An antibody Fv against a Spirurina helicase

The starting design was an antibody Fv that sat across several helices and loops of a putative U5 small nuclear ribonucleoprotein helicase from Spirurina. Every structure and binding outcome described here came from computation, not from measurement.

Target sequence: MAHVCLEKVLWCLQATELGRIASHFYCTYETMQTYNQLLKATATEIDLFRIFSMSAEFKHIMVREEEKLELQKLAEHVPVPIKESLEESSAKVNVLLQAYISQLKLEGFALQSDMVFISQSAGRLFRALFEIVLWRGWAHLAQVCDFL

Starting design: VH: DVQLQESGPSLVKPSQTLSLTCSVTGDSVSSSKWSWIRKFPGNRLEYMGFVNYRGRALYNPSLKSRISITRDTSKNQYYLDLNSVTTEDTATYYCANTNKDYWGQGTLVTVSA VL: DIVLTQSPATLSVTPGNSVSLSCRASQSIDDNLHWYQQKSHESPRLLIKYATTLQSGIPSRFSGSGSGTDFTLSINSVETEDFGMYFCQQNQGLIYTFGGGTKLEIK

Modelled complex:
């Protein structure tokens, strides 16, 4: 019997399935690779928000100097803790997503504009993230995602 | 700045429902994950459950559907109802938000005939 | 359910000496382990979050280490104010759990 390299076959199947999910939810392949690399069966809701905030669709969103104090104040009131430094762009995305879902009021107009942009993508990106969890067969993490 | 204050009876008879209120000031009950935790006389802590920012609640399985945690966002309060109590439910009850390290002062509830 | 097992149950120490408290999880929880102190008639106080991060306002004699299933809280040069109960707590699951606690008492 010819030996089939199971790892190479599984890697190719993973790339095809990630491509299918990306196409279905209109997500960049870069985002899907980020999710696939960072998701673990032991991920918590904190990890899910952090990983979502690293989506390639949000790479253009940067922390403005005048926003730092407002972001710090918002971070104190969001539902789920921010583990990353608030100097990081992904921390800003995380804070703004959470401000959106908990209806916190923003003062800065540019922050509001960034939050609106994030909110327009949030549903489909989270669904793509959820599909990866289902594809990987992580029953406990799937329950966490569904509860959120 | 943020304060959590438990209120409710200090004595409850067996088989009755224990009802507690947590009043929150300085933060919004609607924007976070708000919990009830109790400490038994032997210094064991038990996480009872929470209500989250969407108003969804999840409970410790050990409480076997005896527990209900709800909230009233207009009063900025959340509540614990524990049905069919026994003397085993005698404990100090805390409202808490462990993600932000907010704790009430605790209220001792004694279940006694 | 994720069970946290703390040892020892009681630890007697002379002030000035250093101690280590153990917490073991029944499954991997990565760094999702937190340490609390509770003195008599007080609410719990967070000491260490995410296994190793010292909470603001906590003295630097406290430190945490470990990941996965084995975690340690260390107290260098124990002071009289440090006596009391110590609990570990996990937030890996949706429902958090606490360890059984370690009582730190004067020798």
């Amino acid at each position: 019997m010819a030996h089939v390299c199971l790892e190479k076959v599984l890697w190719c199947l993973q790339a095809t399935e990630l491509g299918r999910i990306a196409s279905h939810f209109y997500c960049t392949y870069e985002t899907m690779q980020t999710y696939n690399q960072l998701l673990k069966a032991t991920a918590t809701e904190i990890d899910l928000f952090r990983i979502f905030s690293m989506s390639a669709e949000f790479k253009h969103i940067m922390v403005r100097e005048e926003e730092k104090l407002e972001l710090q104040k918002l971070a104190e009131h969001v539902p789920v803790p921010i583990k990353e430094s608030l100097e990081e762009s992904s921390a800003k995305v995380n804070v703004l997503l959470q401000a959106y879902i908990s209806q916190l009021k923003l003062e800065g107009f540019a922050l509001q504009s960034d939050m609106v942009f994030i909110s327009q993508s949030a549903g489909r990106l989270f669904r793509a993230l959820f599909e990866i969890v289902l594809w990987r067969g992580w029953a406990h993490l799937a329950q966490v995602c569904d509860f959120l | 700045d943020v304060q959590l204050q438990e209120s409710g009876p200090s004595l409850v008879k067996p088989s009755q429902t224990l009802s507690l209120t947590c009043s929150v000031t300085g933060d919004s009950v609607s924007s976070s994950k708000w919990s009830w935790i109790r400490k038994f006389p032997g210094n064991r802590l038990e996480y009872m459950g929470f209500v989250n920012y969407r108003g969804r609640a999840l409970y410790n399985p050990s409480l076997k559907s005896r527990i209900s945690i709800t909230r009233d966002t207009s009063k900025n309060q959340y509540y614990l109802d524990l049905n069919s109590v026994t003397t085993e439910d005698t404990a100090t009850y805390y409202c808490a938000n462990t993600n932000k390290d907010y704790w009430g002062q605790g209220t001792l509830v004694t279940v006694s005939a | 359910d994720i069970v946290l097992t703390q040892s020892p149950a009681t630890l007697s120490v002379t002030p000035g000496n250093s101690v280590s408290l153990s917490c073991r999880a029944s499954q991997s929880i990565d760094d999702n382990l937190h340490w609390y102190q509770q003195k008599s008639h007080e609410s719990p106080r967070l000491l260490i979050k995410y296994a190793t991060t010292l909470q603001s306002g906590i003295p630097s004699r406290f430190s945490g280490s470990g990941s996965g299933t084995d975690f340690t809280l260390s107290i260098n040069s124990v002071e009289t104010e440090d006596f009391g109960m110590y609990f570990c707590q996990q937030n890996q699951g949706l429902i958090y759990t606490f360890g059984g606690g370690t009582k730190l008492e004067i020798k």

Residues are numbered sequentially along each chain, not by an antibody scheme. In CDR-H2, heavy-chain Phe50, Asn52, Arg56 and Leu58 gathered around target Phe147, while CDR-H1 and CDR-H3 met the target's stretch from Glu76 to Pro81. Salt bridges joined heavy-chain Lys33 to target Glu45 and light-chain Asp31 to target Lys83. This design was the initial parent sequence, meaning the best so far, against which a mutant was judged.

The first mutant, heavy-chain p.Asp27Tyr/light-chain p.Asp31Leu, was predicted to be neutral. In CDR-H1, Asp27 had hydrogen-bonded to target His77; tyrosine lay against that residue and bonded to the backbone there and at Glu76. Leucine, however, gave up the salt bridge to target Lys83, and hydrogen bonds disappeared elsewhere. Gains and losses may have cancelled, and the parent sequence stayed.

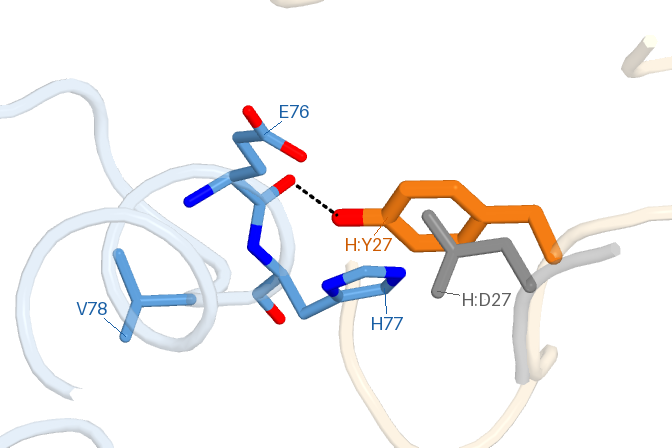
Heavy-chain p.Asp27Tyr, with the old side chain in gray, the new one in orange and target Glu76, His77 and Val78 in blue. Here and below, any dashes link polar atoms that lie close in one sampled model; only those that persist from model to model count as bonds in the text.

Heavy-chain p.Gly26Lys/p.Tyr53His/p.Lys100Arg with light-chain p.Gln92Glu was predicted to be strongly deleterious. In the parent sequence, Tyr53 had rested on target Pro79 and Ile101, Lys100 had bonded to the target backbone at Glu76 and His77, and Gln92 to that at Thr42. The mutant could not be placed reliably, so contacts could not reveal which substitution was responsible.

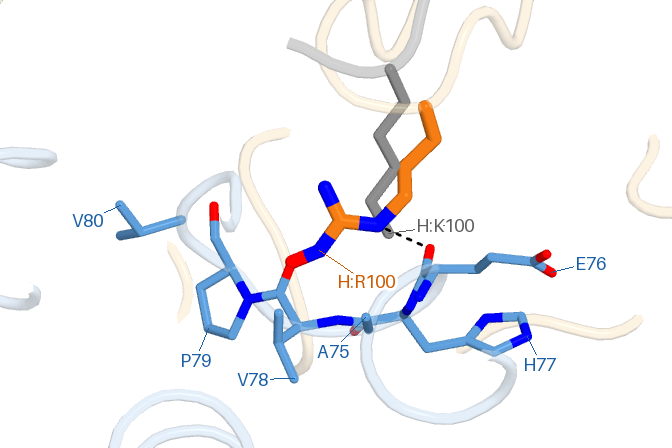
Heavy-chain p.Lys100Arg beside target residues Ala75 to Val80.

Light-chain p.Gln92Val/p.Gly93Asp was predicted to bind better. In CDR-L3, valine lost glutamine's hydrogen bond to the backbone of target Thr42 and only grazed the surface. Aspartate, though, hydrogen-bonded to target His140, which glycine had hardly reached. A carboxylate is a good partner for histidine and may explain the gain, but neither substitution was tried alone. Both entered the parent sequence.

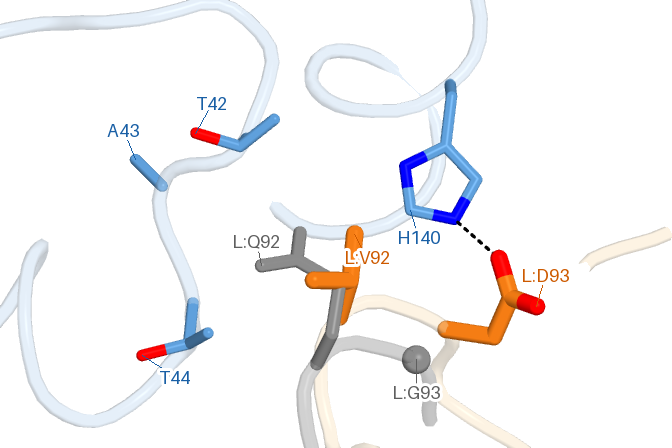
Light-chain p.Gln92Val/p.Gly93Asp with target Thr42, Thr44 and His140.

The prediction for light-chain p.Tyr50Asp/p.Val92Leu was neutral. In CDR-L2, aspartate replaced tyrosine's packing against target Lys83 with a salt bridge. The longer leucine reached target Thr42 and His140, with a backbone hydrogen bond to the latter, and light-chain Asp30 paired with target Lys40. The added contacts brought no clear advantage, and neither substitution was kept.

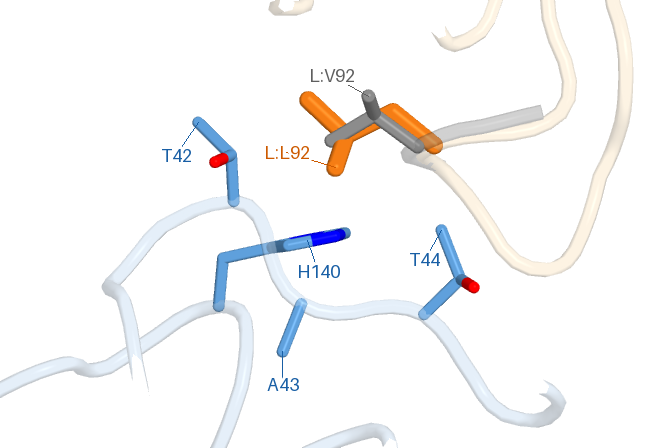
Light-chain p.Val92Leu near target Thr42, Thr44 and His140.

Heavy-chain p.Gly26Asn/light-chain p.Asp31Ser left predicted binding about the same and was set aside. Glycine's faint contact with target His77 and aspartate's salt bridge to target Lys83 both vanished without replacement, suggesting that the bridge contributed little.

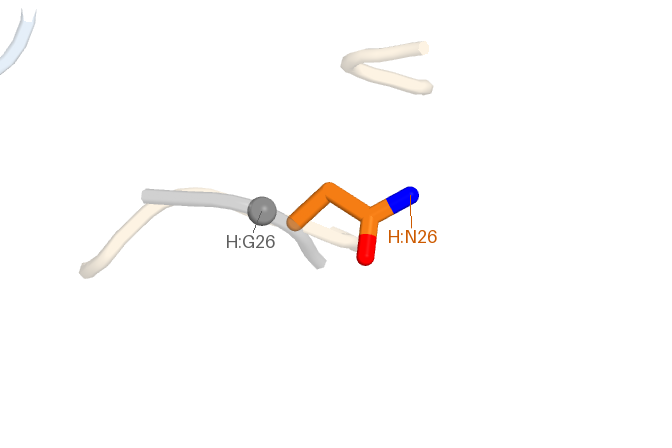
Heavy-chain p.Gly26Asn, with no target residue near enough to draw.

With heavy-chain p.Arg56Phe/light-chain p.Asn91His, the Fv was predicted to bind far worse. Arg56 had lain against target Phe147 and hydrogen-bonded to the backbone there and at Asp146, while Asn91 had skimmed target Thr44 and Ile46. A phenyl ring cannot donate those bonds, but without a trustworthy model of the complex, the histidine could equally have been to blame.

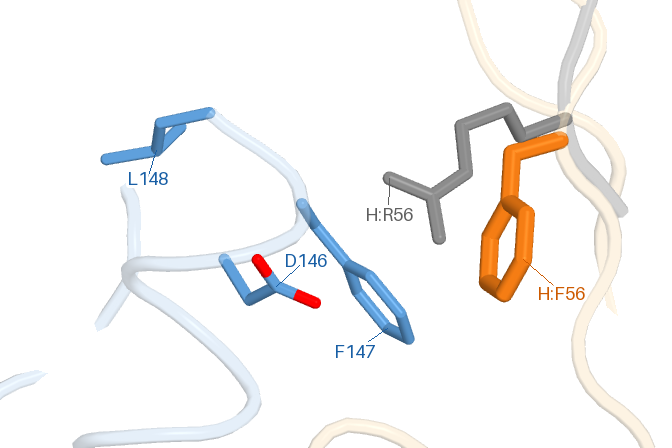
Heavy-chain p.Arg56Phe beside target Asp146, Phe147 and Leu148.

Heavy-chain p.Arg56Lys/p.Ala57Pro/p.Asn99Asp plus light-chain p.Asp30Ser was predicted to be deleterious. Lysine held on to target Phe147 but lost the bond to the Asp146 backbone, and serine lost the bond to target Thr42. Proline, like alanine, only brushed target Phe147, and Asp99 still lay against target Pro81. The missing bonds, or proline's restriction of the backbone, may have caused the decline.

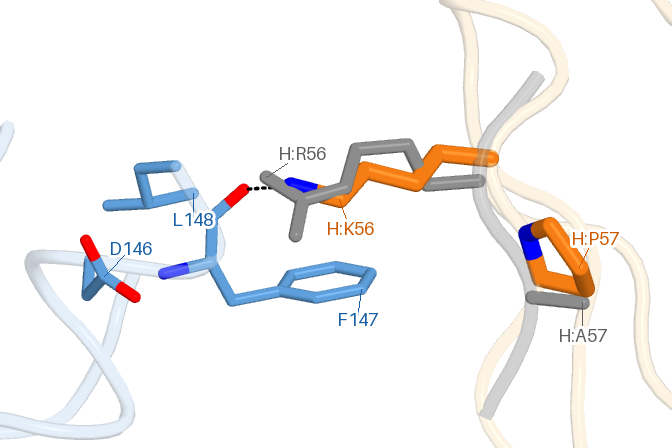
Heavy-chain p.Arg56Lys/p.Ala57Pro with target Asp146, Phe147 and Leu148.

Next came heavy-chain p.Tyr53Phe/light-chain p.Asp93Asn, predicted to be neutral and not retained. Phenylalanine covered target Pro79 and Ile101 as tyrosine had, so the hydroxyl seemed dispensable on this nonpolar patch. Asparagine leaned on target His140 without aspartate's hydrogen bond, hinting that having a side chain there mattered more than that particular bond.

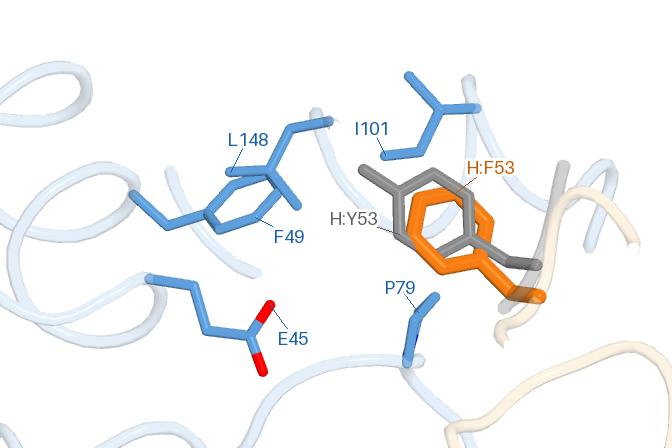
Heavy-chain p.Tyr53Phe among target Phe49, Pro79, Ile101 and Leu148.

Heavy-chain p.Gly26Asn/light-chain p.Asp31Gly made no appreciable difference to predicted binding. Neither new residue engaged the target steadily, and losing the salt bridge to target Lys83 again appeared to cost little. The parent sequence was unchanged.

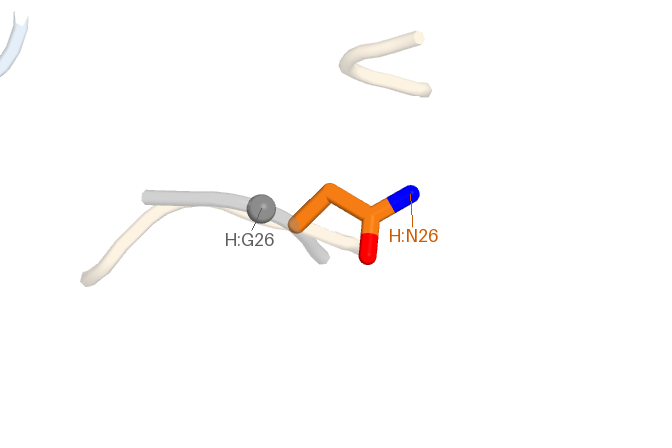
Heavy-chain p.Gly26Asn, too far from the target for any of its residues to appear.

Heavy-chain p.Ser31Arg/p.Lys100Tyr was predicted to be beneficial and became the parent sequence. Arginine exchanged serine's bond to the backbone of target His77 for packing against Ser102 and Leu104. In CDR-H3, lysine had bonded to the target backbone from Glu76 to Val78; tyrosine kept the Val78 bond and settled against Pro81. Aromatic rings pack well on proline, so a ring bearing a hydroxyl plausibly suited this loop, although the gain belonged to the pair.

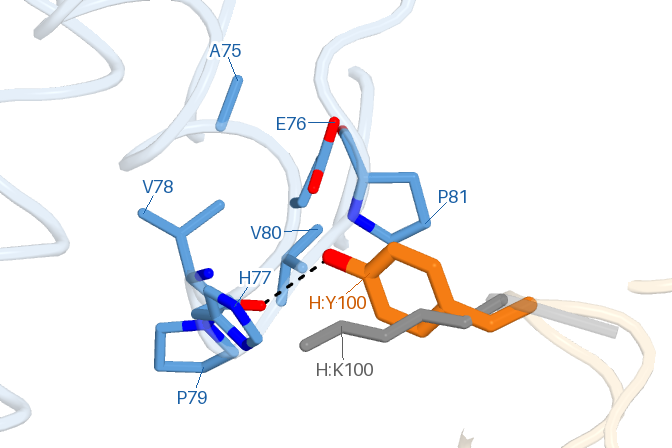
Heavy-chain p.Lys100Tyr along target residues Ala75 to Pro81.

For heavy-chain p.Arg31Ser/p.Tyr53Phe/p.Arg56Lys/p.Ala57Ile, the prediction was better binding. The restored serine made only glancing contacts, suggesting that arginine's packing had not been essential. Phe53 added target Leu148 to Pro79 and Ile101. Lys56 stayed against target Phe147 and bonded to the Asp146 backbone, while heavy-chain Asn52 took over the bond to the Phe147 backbone. Ile57 remained as peripheral as alanine, and light-chain Leu94 gained target Gln143. Phe53 and Lys56 had each appeared in mutants that did not improve, so the combination probably mattered. All four substitutions were carried forward.

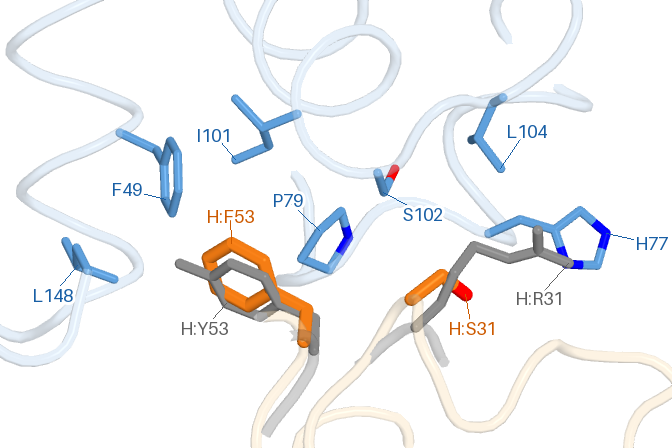
Heavy-chain p.Tyr53Phe/p.Arg31Ser with target Pro79, Ile101, Ser102, Leu104 and Leu148.

Heavy-chain p.Thr98Leu/p.Asn99Asp came out neutral in prediction and was dropped. Position 98 of CDR-H3 made no lasting contact with either side chain. Asp99 preserved the packing on target Pro81 but put a negative charge near target Glu45, and heavy-chain Phe53 lost target Leu148, with no evident penalty.

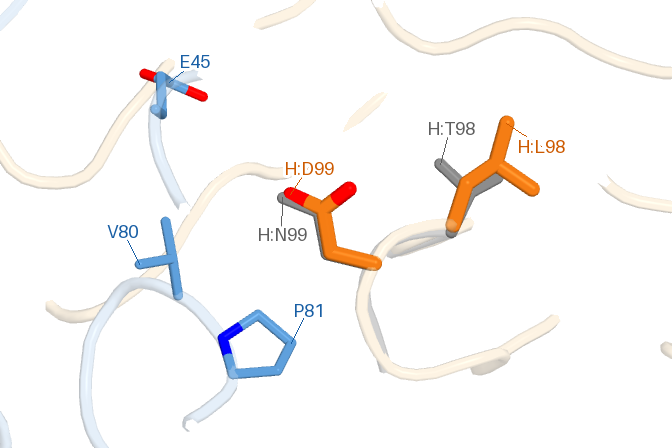
Heavy-chain p.Thr98Leu/p.Asn99Asp near target Glu45, Val80 and Pro81.

Heavy-chain p.Ser31Leu/light-chain p.Asn32Thr was predicted to bind much worse. Leucine rested on target Ser102, which serine had merely grazed. In CDR-L1, threonine kept asparagine's faint contacts with target Thr42 and Thr44 but not Asp47. These small changes did not explain so large a decline.

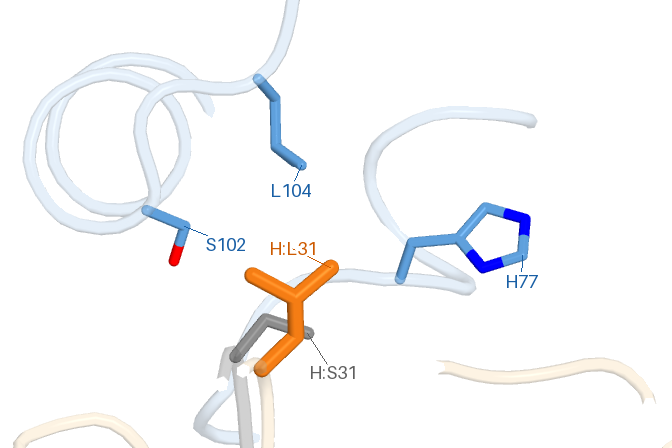
Heavy-chain p.Ser31Leu beside target His77, Ser102 and Leu104.

Combining heavy-chain p.Asn52Gly/p.Ile57Arg/p.Tyr100Phe with light-chain p.Asn32Tyr had a strongly deleterious predicted effect. Gly52 lost the bond to the backbone of target Phe147, Arg57 stayed marginal, and Phe100 let go of target Val78 and Pro81. The bulky Tyr32 spread over target Thr44, Ile46, Asp47 and Lys83 and bonded to Asp47 and Arg50. The Fv shifted, however, and heavy-chain Ser32 and Lys56 lost their bonds to the target backbone. The light-chain gains apparently could not repay the heavy-chain losses.

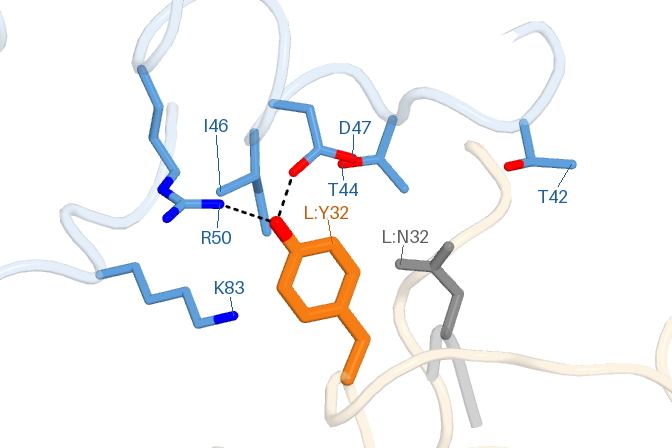
Light-chain p.Asn32Tyr among target Thr44, Ile46, Asp47, Arg50 and Lys83.

Heavy-chain p.Ser32Gly/p.Tyr100Met was predicted to bind far worse. Glycine lost serine's hydrogen bond to the backbone of target Pro79, and methionine kept neither of tyrosine's contacts with target Val78 and Pro81. Removing both hydroxyls likely loosened the hold on this loop.

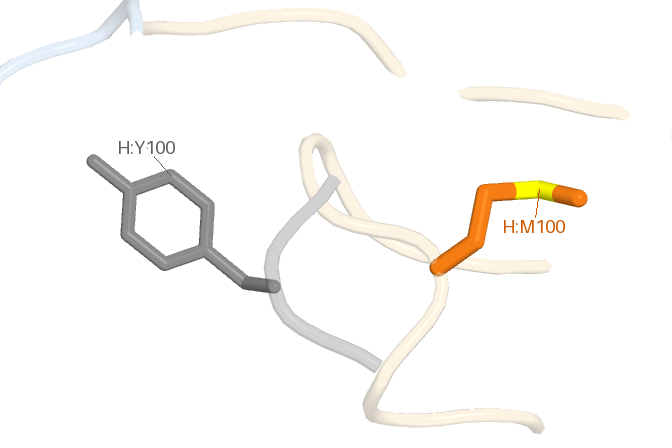
Heavy-chain p.Tyr100Met, with the old binder laid onto the new pose and no target residue close enough to show.

The best design overall carried heavy-chain p.Tyr53Phe/p.Arg56Lys/p.Ala57Ile/p.Lys100Tyr and light-chain p.Gln92Val/p.Gly93Asp. It was predicted to bind far better than the starting design, with a confidently modelled interface.

Final design: VH: DVQLQESGPSLVKPSQTLSLTCSVTGDSVSSSKWSWIRKFPGNRLEYMGFVNFRGKILYNPSLKSRISITRDTSKNQYYLDLNSVTTEDTATYYCANTNYDYWGQGTLVTVSA VL: DIVLTQSPATLSVTPGNSVSLSCRASQSIDDNLHWYQQKSHESPRLLIKYATTLQSGIPSRFSGSGSGTDFTLSINSVETEDFGMYFCQQNVDLIYTFGGGTKLEIK

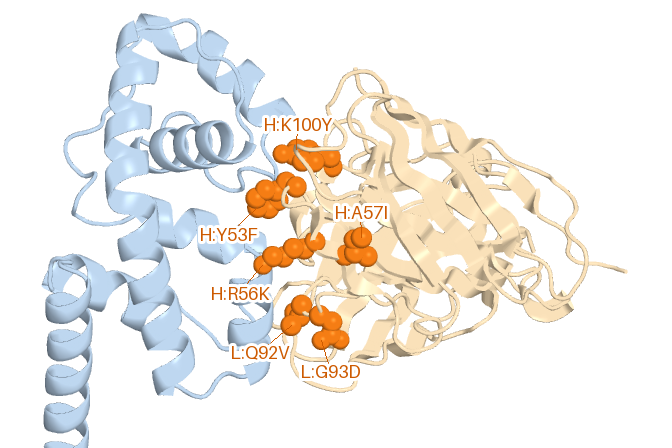
The final complex, with the target in pale blue, the binder in pale orange and side chains that differ from the start as orange spheres.

Taken together, the predictions favored nonpolar packing combined with hydrogen bonds to the target backbone. Around target Phe147, that meant hydrophobic heavy-chain Phe50 and Leu58 and light-chain Leu94, with donors at heavy-chain Asn52, Arg54 and Lys56. Along the target's Val78 to Pro81 loop, it meant an aromatic ring at heavy-chain position 53, serine at 32 and tyrosine at 100. Heavy-chain Lys33 retained its pairing with target Glu45, and either aspartate or asparagine at light-chain position 93 suited target His140.

The predictions were largely indifferent to the salt bridge with target Lys83. They went against mutants that removed donors at heavy-chain positions 32, 52, 56 or 100, or replaced light-chain Asn32 or Asn91, although each of those substitutions came with others. New contacts were best avoided when they came at the cost of the bonds to the target backbone.